The surface covered by this binder was a patch of loops and helical turns, offering leucine and proline side chains, backbone groups available for hydrogen bonding, and some charged residues. It belonged to a Pseudomonadota protein annotated as flavodoxin reductase (ferredoxin-NADPH reductase) family 1/vanillate O-demethylase oxidoreductase. All structures and effects on binding described here were computed, and only experiments could confirm them.

Target sequence: MSILNVKVADVEQVTDVVKHFTLVQENGEPLPHFSGGSHVVVSMNINGRIHRNPYSLMGSTANTDSYHISVRKQENSRGGSVFMHEQVKPGSRLQITYPVNLFAISKMGRRHILIAGGIGITPFMSQIADLNRLGYDYELHYAYRSPENAAFREKLEAMCGDRVHFYVESEGGRLDIPDLLSHQPLGTHVYICGPDPMVKALHINAKELGWPENHVHSEEFTAPPVGDEFKVQLKQSGVELVVPGDMSMLEAMEEAGIDAPFLCRGGACGRCEQQVLECDGVIMHNDHYLSDAEKASGNSIMPCVSRAKCSRLVLDF

Starting minibinder of 65 residues: NRYLEELEEAEEEFEEELEALEEEYEEAIENADDEERRKLMKRFYKRYERLYRRYRRRRRRIRRR

The two are predicted to dock like this:
Amino acid sequence: MSILNVKVADVEQVTDVVKHFTLVQENGEPLPHFSGGSHVVVSMNINGRIHRNPYSLMGSTANTDSYHISVRKQENSRGGSVFMHEQVKPGSRLQITYPVNLFAISKMGRRHILIAGGIGITPFMSQIADLNRLGYDYELHYAYRSPENAAFREKLEAMCGDRVHFYVESEGGRLDIPDLLSHQPLGTHVYICGPDPMVKALHINAKELGWPENHVHSEEFTAPPVGDEFKVQLKQSGVELVVPGDMSMLEAMEEAGIDAPFLCRGGACGRCEQQVLECDGVIMHNDHYLSDAEKASGNSIMPCVSRAKCSRLVLDF
Amino acid sequence: NRYLEELEEAEEEFEEELEALEEEYEEAIENADDEERRKLMKRFYKRYERLYRRYRRRRRRIRRR
């Protein structure tokens, strides 16, 4: 809904596949304040179609003259990350949403454990800025595949000092999640952003150790995948539309003038959920919101990241 | 005002009970092996949950007044 017009002030190649973008407001005014763990949604015009992807804000929360995001290039994708890497340069203009925080540091926590995998480091960069400013007790545990994938390592060493620990998979580094969780004081809060298996392992082990559910926090964004074209019927509105292979169902609905609900656009928040009345094929769930049982039921879908392989999908919308 | 003072008292008592529970936990795990420590954490977190539920109920009662 609310849109900010920004200009790219700087682009930095962080690793072979990660670029960092500095965004400033076109009108020269400071950008809206945000808290650590916030994200924005970037709109990209790719061959006449608008693609919208969420990216975590990384920079200072105290000085918002600029926003900072990082994008990992994924060659086998619908093209948003490739567009950001290949077409976006200093001087480029973009539209972004106002920041939304779905991954906040809990004020109730006495100690904060931050667990990052790969590009999942990005929300923690702004969280650590807040934790340092407020003097909170924290540790960062950052896992990545190899030394050439070490995004922001030197900056994190400077920001965190003795509070950061690195785990480089190719060098035999492995984070022992059960061991980490079992050695924390009562009342610790844990935050994870990273690959789905890592997030699932955290939740399973925390539950086995008795950690309260509200002490365990996770965020996971998925870009909408490419897929086969399919048709959707919206029963209440009487609209039928086609979802192209390079667009999400949500984006196709929006292009058709449908005012569909959304927030994160990354499969995390559940705001876009729609009830499925009929599907003569298979729903390809790509969200991190529905339970396994809910996915198996076929009664719901997340249009922001999920698709169908079917000749007919009917939503109660 | 008096309503805010009652809320603050409830929070302070909860924090005191929680700190006592945390101290008891630290003493209990001081000589525990890994298996025993994991069992103690689970047991103490059940006690933590009970304290938290009592605190929340007290807070709701104060708000209704």
């Amino acid at each position: 809904m609310s849109i900010l017009n920004v200009k790219v002030a700087d682009v930095e190649q962080v690793t072979d596949v990660v670029k960092h973008f500095t965004l400033v407001q076109e009108n020269g005014e400071p950008l809206p304040h945000f808290s650590g763990g916030s994200h924005v949604v970037v709109s990209m015009n790719i061959n006449g179609r608008i693609h919208r992807n969420p990216y975590s804000l990384m920079g200072s929360t105290a000085n918002t003259d600029s926003y900072h995001i990082s994008v990992r290039k994924q060659e086998n994708s619908r093209g948003g990350s490739v567009f950001m890497h290949e077409q976006v340069k200093p001087g480029s203009r973009l539209q972004i949403t106002y920041p939304v925080n779905l991954f906040a540091i809990s004020k109730m926590g006495r100690r904060h454990i931050l667990i990052a995998g790969g590009i999942g480091i990005t929300p923690f960069m702004s969280q650590i800025a807040d934790l340092n400013r407020l003097g909170y007790d924290y540790e960062l545990h950052y896992a990545y595949r190899s030394p050439e994938n070490a995004a922001f390592r030197e900056k994190l060493e400077a920001m965190c000092g003795d509070r950061v620990h690195f785990y480089v998979e190719s060098e035999g580094g492995r984070l022992d999640i059960p061991d980490l969780l079992s050695h924390q004081p009562l009342g610790t809060h844990v935050y994870i952003c990273g690959p789905d298996p890592m997030v699932k392992a955290l939740h399973i082990n925390a539950k086995e150790l008795g950690w309260p559910e509200n002490h365990v926090h996770s965020e996971e964004f998925t870009a909408p995948p490419v897929g086969d074209e399919f048709k959707v019927q919206l029963k209440q509105s009487g609209v039928e539309l086609v979802v192209p292979g390079d667009m999400s169902m949500l984006e196709a609905m929006e292009e058709a003038g449908i005012d569909a609900p959304f927030l994160c656009r990354g499969g995390a928040c559940g705001r876009c959920e729609q009830q499925v009345l009929e599907c003569d094929g298979v729903i390809m769930h790509n969200d991190h919101y529905l339970s396994d049982a809910e996915k198996a039921s076929g009664n719901s879908i997340m249009p922001c990241v999920s698709r169908a392989k079917c000749s007919r999908l009917v939503l109660d919308f | 005002n008096r309503y805010l003072e009652e809320l603050e008292e409830a929070e302070e008592e909860f924090e005191e009970e929680l700190e006592a529970l945390e101290e008891e936990y630290e003493e209990a795990i001081e000589n525990a092996d890994d298996e025993e420590r994991r069992k103690l954490m689970k047991r103490f977190y059940k006690r933590y949950e009970r304290l938290y539920r009592r605190y929340r109920r007290r807070r709701r009662r104060i708000r209704r007044r």

The binder met the target with two helices. From the first, Glu22 formed a salt bridge with target Arg110, and Tyr25 lay against target Leu186. The second ran from Arg37, beside target Ser182 and His183, to Tyr48 and Glu49, beside target Pro212. Each variant was built on the best design so far, called the working design, and compared with it.

Swapping binder Glu19 to Asp and Glu49 to Lys was computed to be favorable. Glu19 had made no lasting contact, whereas the shorter Asp formed a salt bridge with target Arg110. Lys49 still rested on target Pro212 and added a hydrogen bond to the Gly210 backbone, which an amine can donate and a carboxylate cannot. Either swap could have supplied the gain, and both entered the working design.

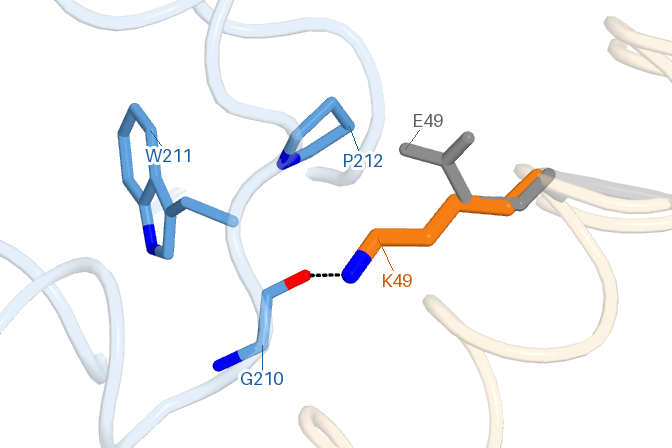
Binder Glu49 to Lys, with the old side chain gray, the new one orange, and target Gly210, Trp211 and Pro212 blue. The close-ups each come from a single predicted structure, whose polar contacts are dashed; a bond that most other predictions lack is treated as absent in the text.

Changing binder Glu11 to Lys made no appreciable difference in silico. Neither side chain engaged the target steadily, which probably explained why reversing the charge mattered so little. The working design stayed as it was.

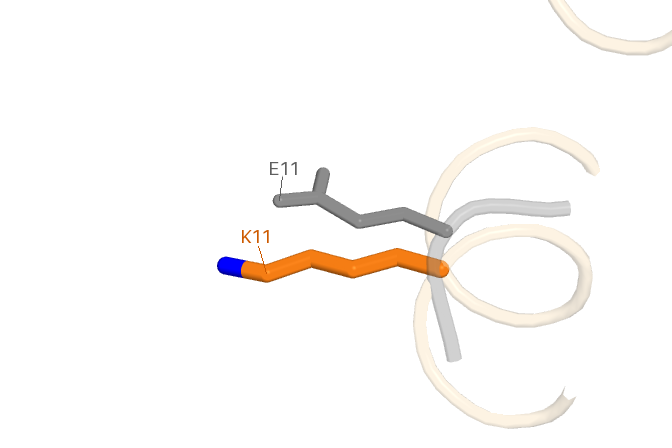
Binder Glu11 to Lys, with no target residue near enough to show.

A variant combining Asp34 to Met with Met41 to Leu underperformed in silico. Binder Asp34 had sat near the like-charged target Asp179, and Met instead touched His183. However, binder Met41 had nestled against target Leu181, Ser182 and Leu209, which Leu only grazed, and hydrogen bonds from binder Lys42 and Tyr45 to the target backbone disappeared. Lost reach at position 41 may have outweighed any relief of repulsion, though the swaps were not tested separately.

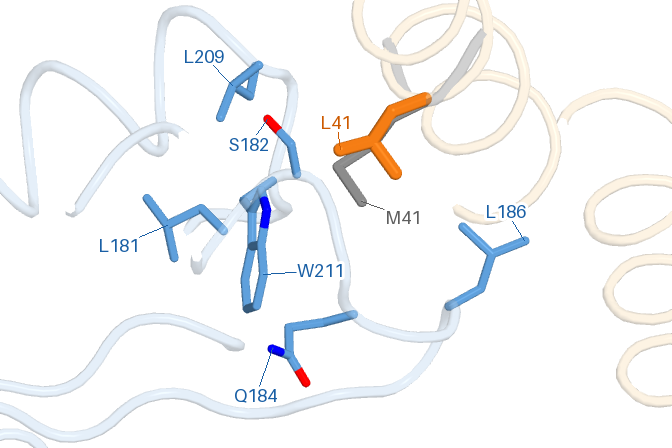
Binder Met41 to Leu among target Leu181, Ser182, Leu186, Leu209 and Trp211.

On its own, Tyr45 to Ile was predicted to be severely damaging. This binder tyrosine had lain across target Leu186, Gly210, Trp211 and Pro212 while hydrogen bonding to the Gly187 backbone. The variant could not be placed reliably on the target, plausibly because Ile offers neither a broad ring nor a hydroxyl.

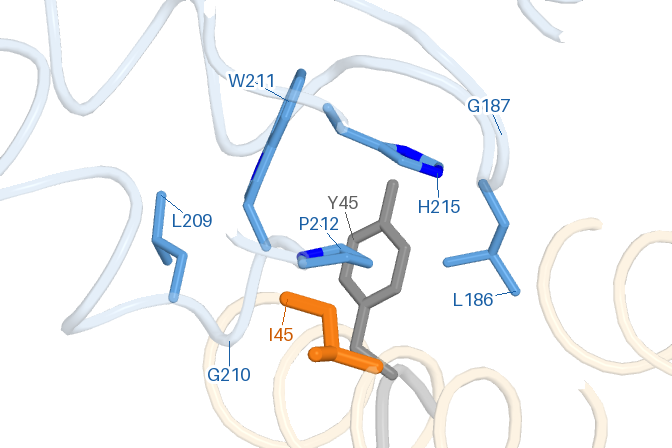
Binder Tyr45 to Ile, overlaid on the working design's pose near target Leu186, Gly187, Trp211 and Pro212.

The swap of binder Tyr48 to His was computed to be unfavorable. Tyrosine had pressed against target Pro212 and His215 and hydrogen bonded to the latter, but histidine scarcely reached either. Contacts elsewhere also lapsed, including that of binder Lys49 with target Pro212. A smaller, more polar ring seemed unable to span the same gap.

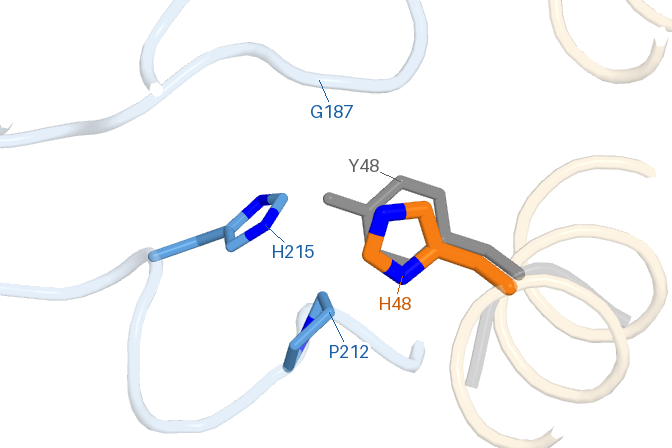
Binder Tyr48 to His beside target Gly187, Pro212 and His215.

With Arg38 to Glu and Phe44 to Ile together, the binder underperformed badly in silico. Arg38 had leaned on target Ser182 and Leu209, and Phe44 on target Leu186; afterward, no dependable arrangement of the complex emerged. A new negative charge near target Asp179 may have been unwelcome, but the pairing left the responsibility unresolved.

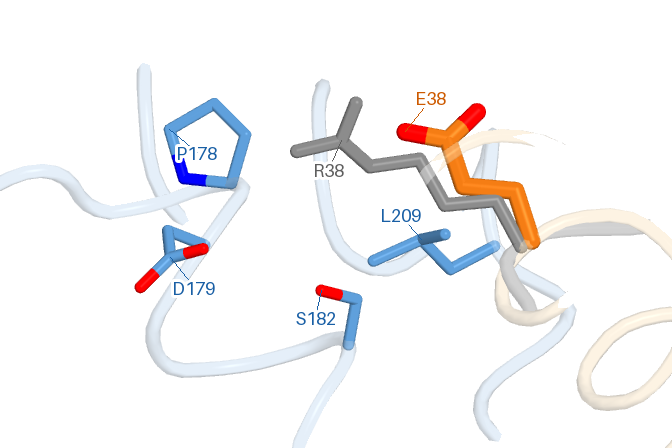
Binder Arg38 to Glu, superimposed on the working design's pose by target Pro178, Asp179, Ser182 and Leu209.

Leu21 to Met, Arg38 to Gln and Tyr48 to Leu were jointly predicted to be very damaging. These binder positions had touched, respectively, target Leu186, the Ser182 and Leu209 pair, and the Pro212 and His215 pair. The variant's placement was too uncertain to reveal new contacts. Losing the ring and hydroxyl of Tyr48 was a plausible contributor, given the histidine result.

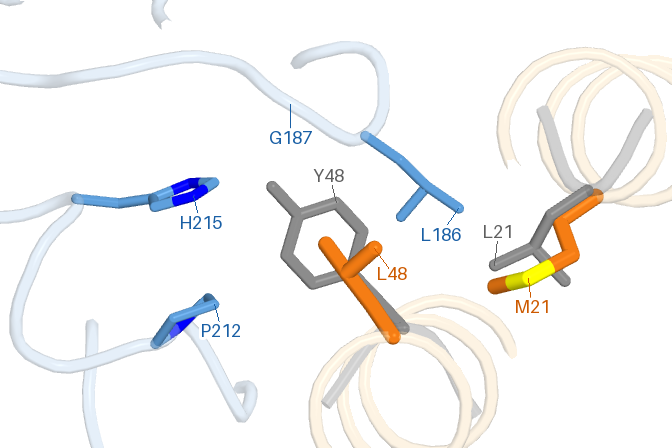
Binder Tyr48 to Leu and Leu21 to Met, set in the working design's pose with target Leu186, Gly187, Pro212 and His215.

Binder Lys42 to Arg was predicted to be tolerated, with no clear gain. Lysine had touched target Leu209, and their backbones had shared a hydrogen bond. Arginine lay against both Glu208 and Leu209 and bonded to the Glu208 backbone instead. This looked like an even trade between long, positive side chains, and the working design kept Lys.

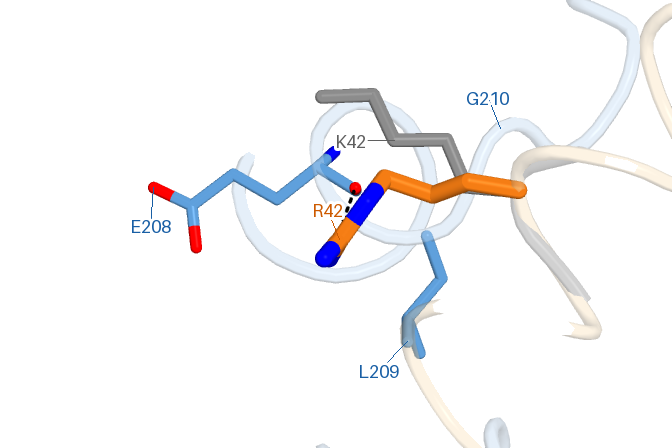
Binder Lys42 to Arg next to target Glu208, Leu209 and Gly210.

Pairing Glu22 to Leu with Asp34 to Tyr was computed to be strongly unfavorable. In the working design, binder Glu22 lay against target Leu186, and binder Asp34 remained near target Asp179. Adding a nonpolar partner for leucine and removing a repulsion might both sound helpful, yet the variant found no convincing fit. The earlier contacts did not explain this result.

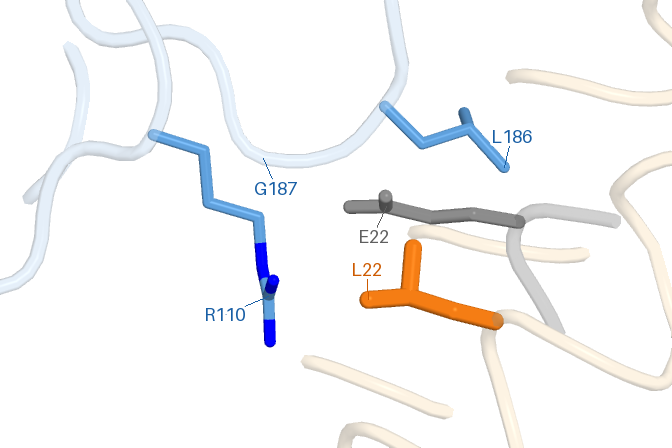
Binder Glu22 to Leu near target Arg110, Leu186 and Gly187.

The variant carrying Tyr45 to Ala and Tyr48 to Met greatly underperformed in silico. The binder's tyrosines had flanked target Pro212 and hydrogen bonded to Gly187 and His215, and without them its position became uncertain. Alanine leaves most of a ring's space empty and methionine has no hydroxyl, so both shape and polar anchoring probably suffered.

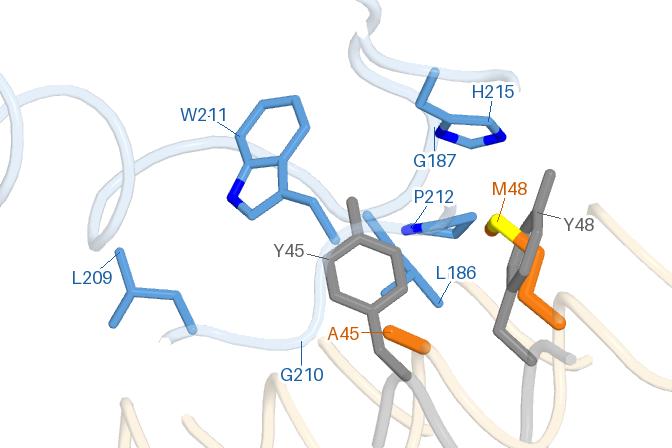
Binder Tyr45 to Ala and Tyr48 to Met facing target Leu186, Gly187, Trp211, Pro212 and His215.

Changing Leu18 to Tyr alongside Tyr45 to Val was predicted to be highly damaging. Binder Leu18 had rested on target Arg110, while Tyr45 had bridged the target loops bearing Leu186 and Pro212. No trustworthy complex was obtained. Valine is short and branched like isoleucine and may have failed similarly, which left the effect of Tyr18 unknown.

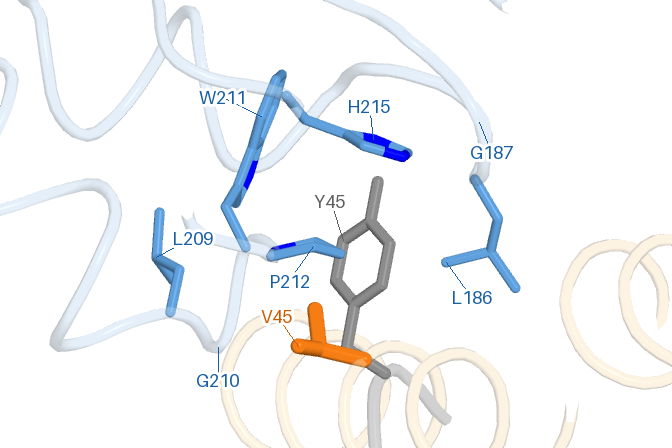
Binder Tyr45 to Val, overlaid on the working design's pose beside target Leu186, Gly187, Gly210 and Pro212.

The single swap Met41 to Val was computed to be markedly unfavorable. Valine still touched target Ser182 and Leu209 but no longer reached Leu181. Binder Arg37 gained a hydrogen bond to target His183, while binder Lys42 and Tyr45 lost theirs to the target backbone, as in the Leu41 variant. Methionine's long, flexible chain apparently helped seat this part of the helix.

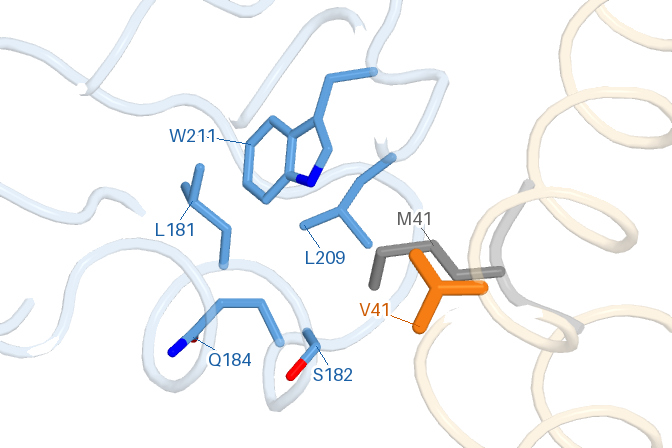
Binder Met41 to Val amid target Leu181, Ser182, Gln184, Leu209 and Trp211.

Combining Arg38 to Glu, Lys42 to Arg and Tyr45 to Ile gave a binder that underperformed by a wide margin in silico. Arg38 and Lys42 had both met target Leu209, and Tyr45 had covered the adjoining loop; the new contacts could not be established. Ile45 had been severely damaging alone and could have accounted for the loss.

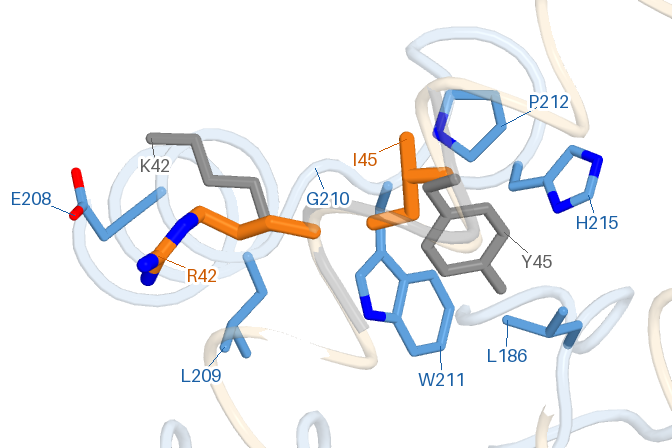
Binder Tyr45 to Ile and Lys42 to Arg, superimposed on the working design's pose near target Leu186, Glu208, Leu209 and Pro212.

Binder Glu15 to Phe was predicted to be advantageous. Glutamate had held target Arg110 through a salt bridge and a backbone hydrogen bond, whereas phenylalanine settled against target Met108. Covering methionine with an aromatic ring may have been worth more than the charge pair, especially with binder Asp19 available to partner Arg110. The swap joined the working design.

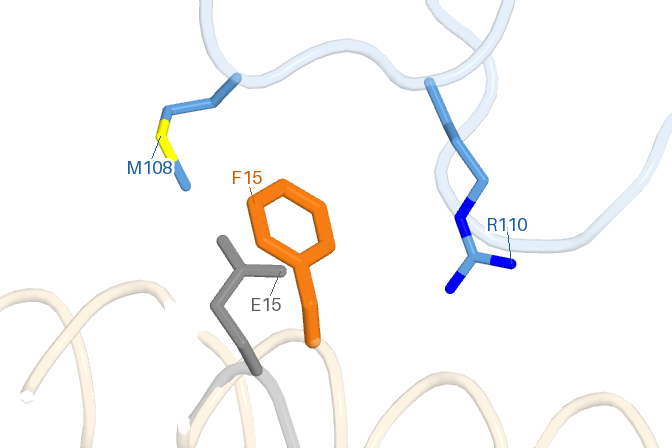
Binder Glu15 to Phe with target Met108 and Arg110.

A variant with Glu11 to Lys, Glu22 to Gln and Phe44 to Gly outperformed the working design in silico. Binder position 11 now touched target Met108 as either Glu or Lys. Gln22 preserved glutamate's contact with target Pro185 and its hydrogen bond to the Leu186 backbone, while Gly44 only brushed Leu186, where the ring had rested. These contacts did not explain the gain, but the Phe44 ring was evidently dispensable in this setting. All three swaps were kept.

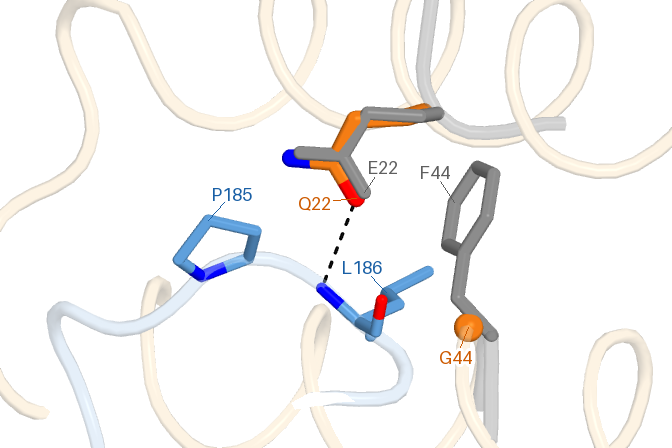
Binder Glu22 to Gln and Phe44 to Gly beside target Pro185 and Leu186.

That variant was the best overall and far outperformed the starting binder in silico, with a confidently predicted interface. It carried Glu11 to Lys, Glu15 to Phe, Glu19 to Asp, Glu22 to Gln, Phe44 to Gly and Glu49 to Lys.

Final sequence: NRYLEELEEAKEEFFEELDALQEEYEEAIENADDEERRKLMKRGYKRYKRLYRRYRRRRRRIRRR

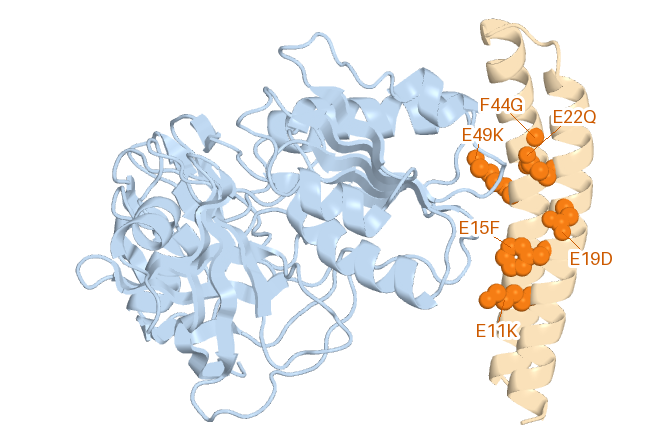
The whole final complex, with the target pale blue, the binder pale orange, and side chains that differ from the start as orange spheres.

Against this target, the predictions favored a second helix anchored by long side chains. Binder position 41 called for a flexible methionine reaching target Leu181, Ser182 and Leu209. Positions 45 and 48 called for tyrosines, whose rings covered target Leu186 and Pro212 and whose hydroxyls could bond to the Gly187 backbone and His215. On the first helix, an aromatic residue at 15 suited target Met108.

Other preferences were supported only in combination: Asp19 opposite target Arg110, Lys49 donating to the target's Gly210 backbone, and a polar residue at 22 bonding to its Leu186 backbone. Binder position 42 accepted Lys or Arg, and 44 did not need bulk in the final design. The predictions argued most clearly against shorter, branched residues at 41 and smaller replacements for either tyrosine. Replacing binder Arg38 or Asp34, or placing Leu at 22, also warranted caution, although those swaps were only ever seen alongside others.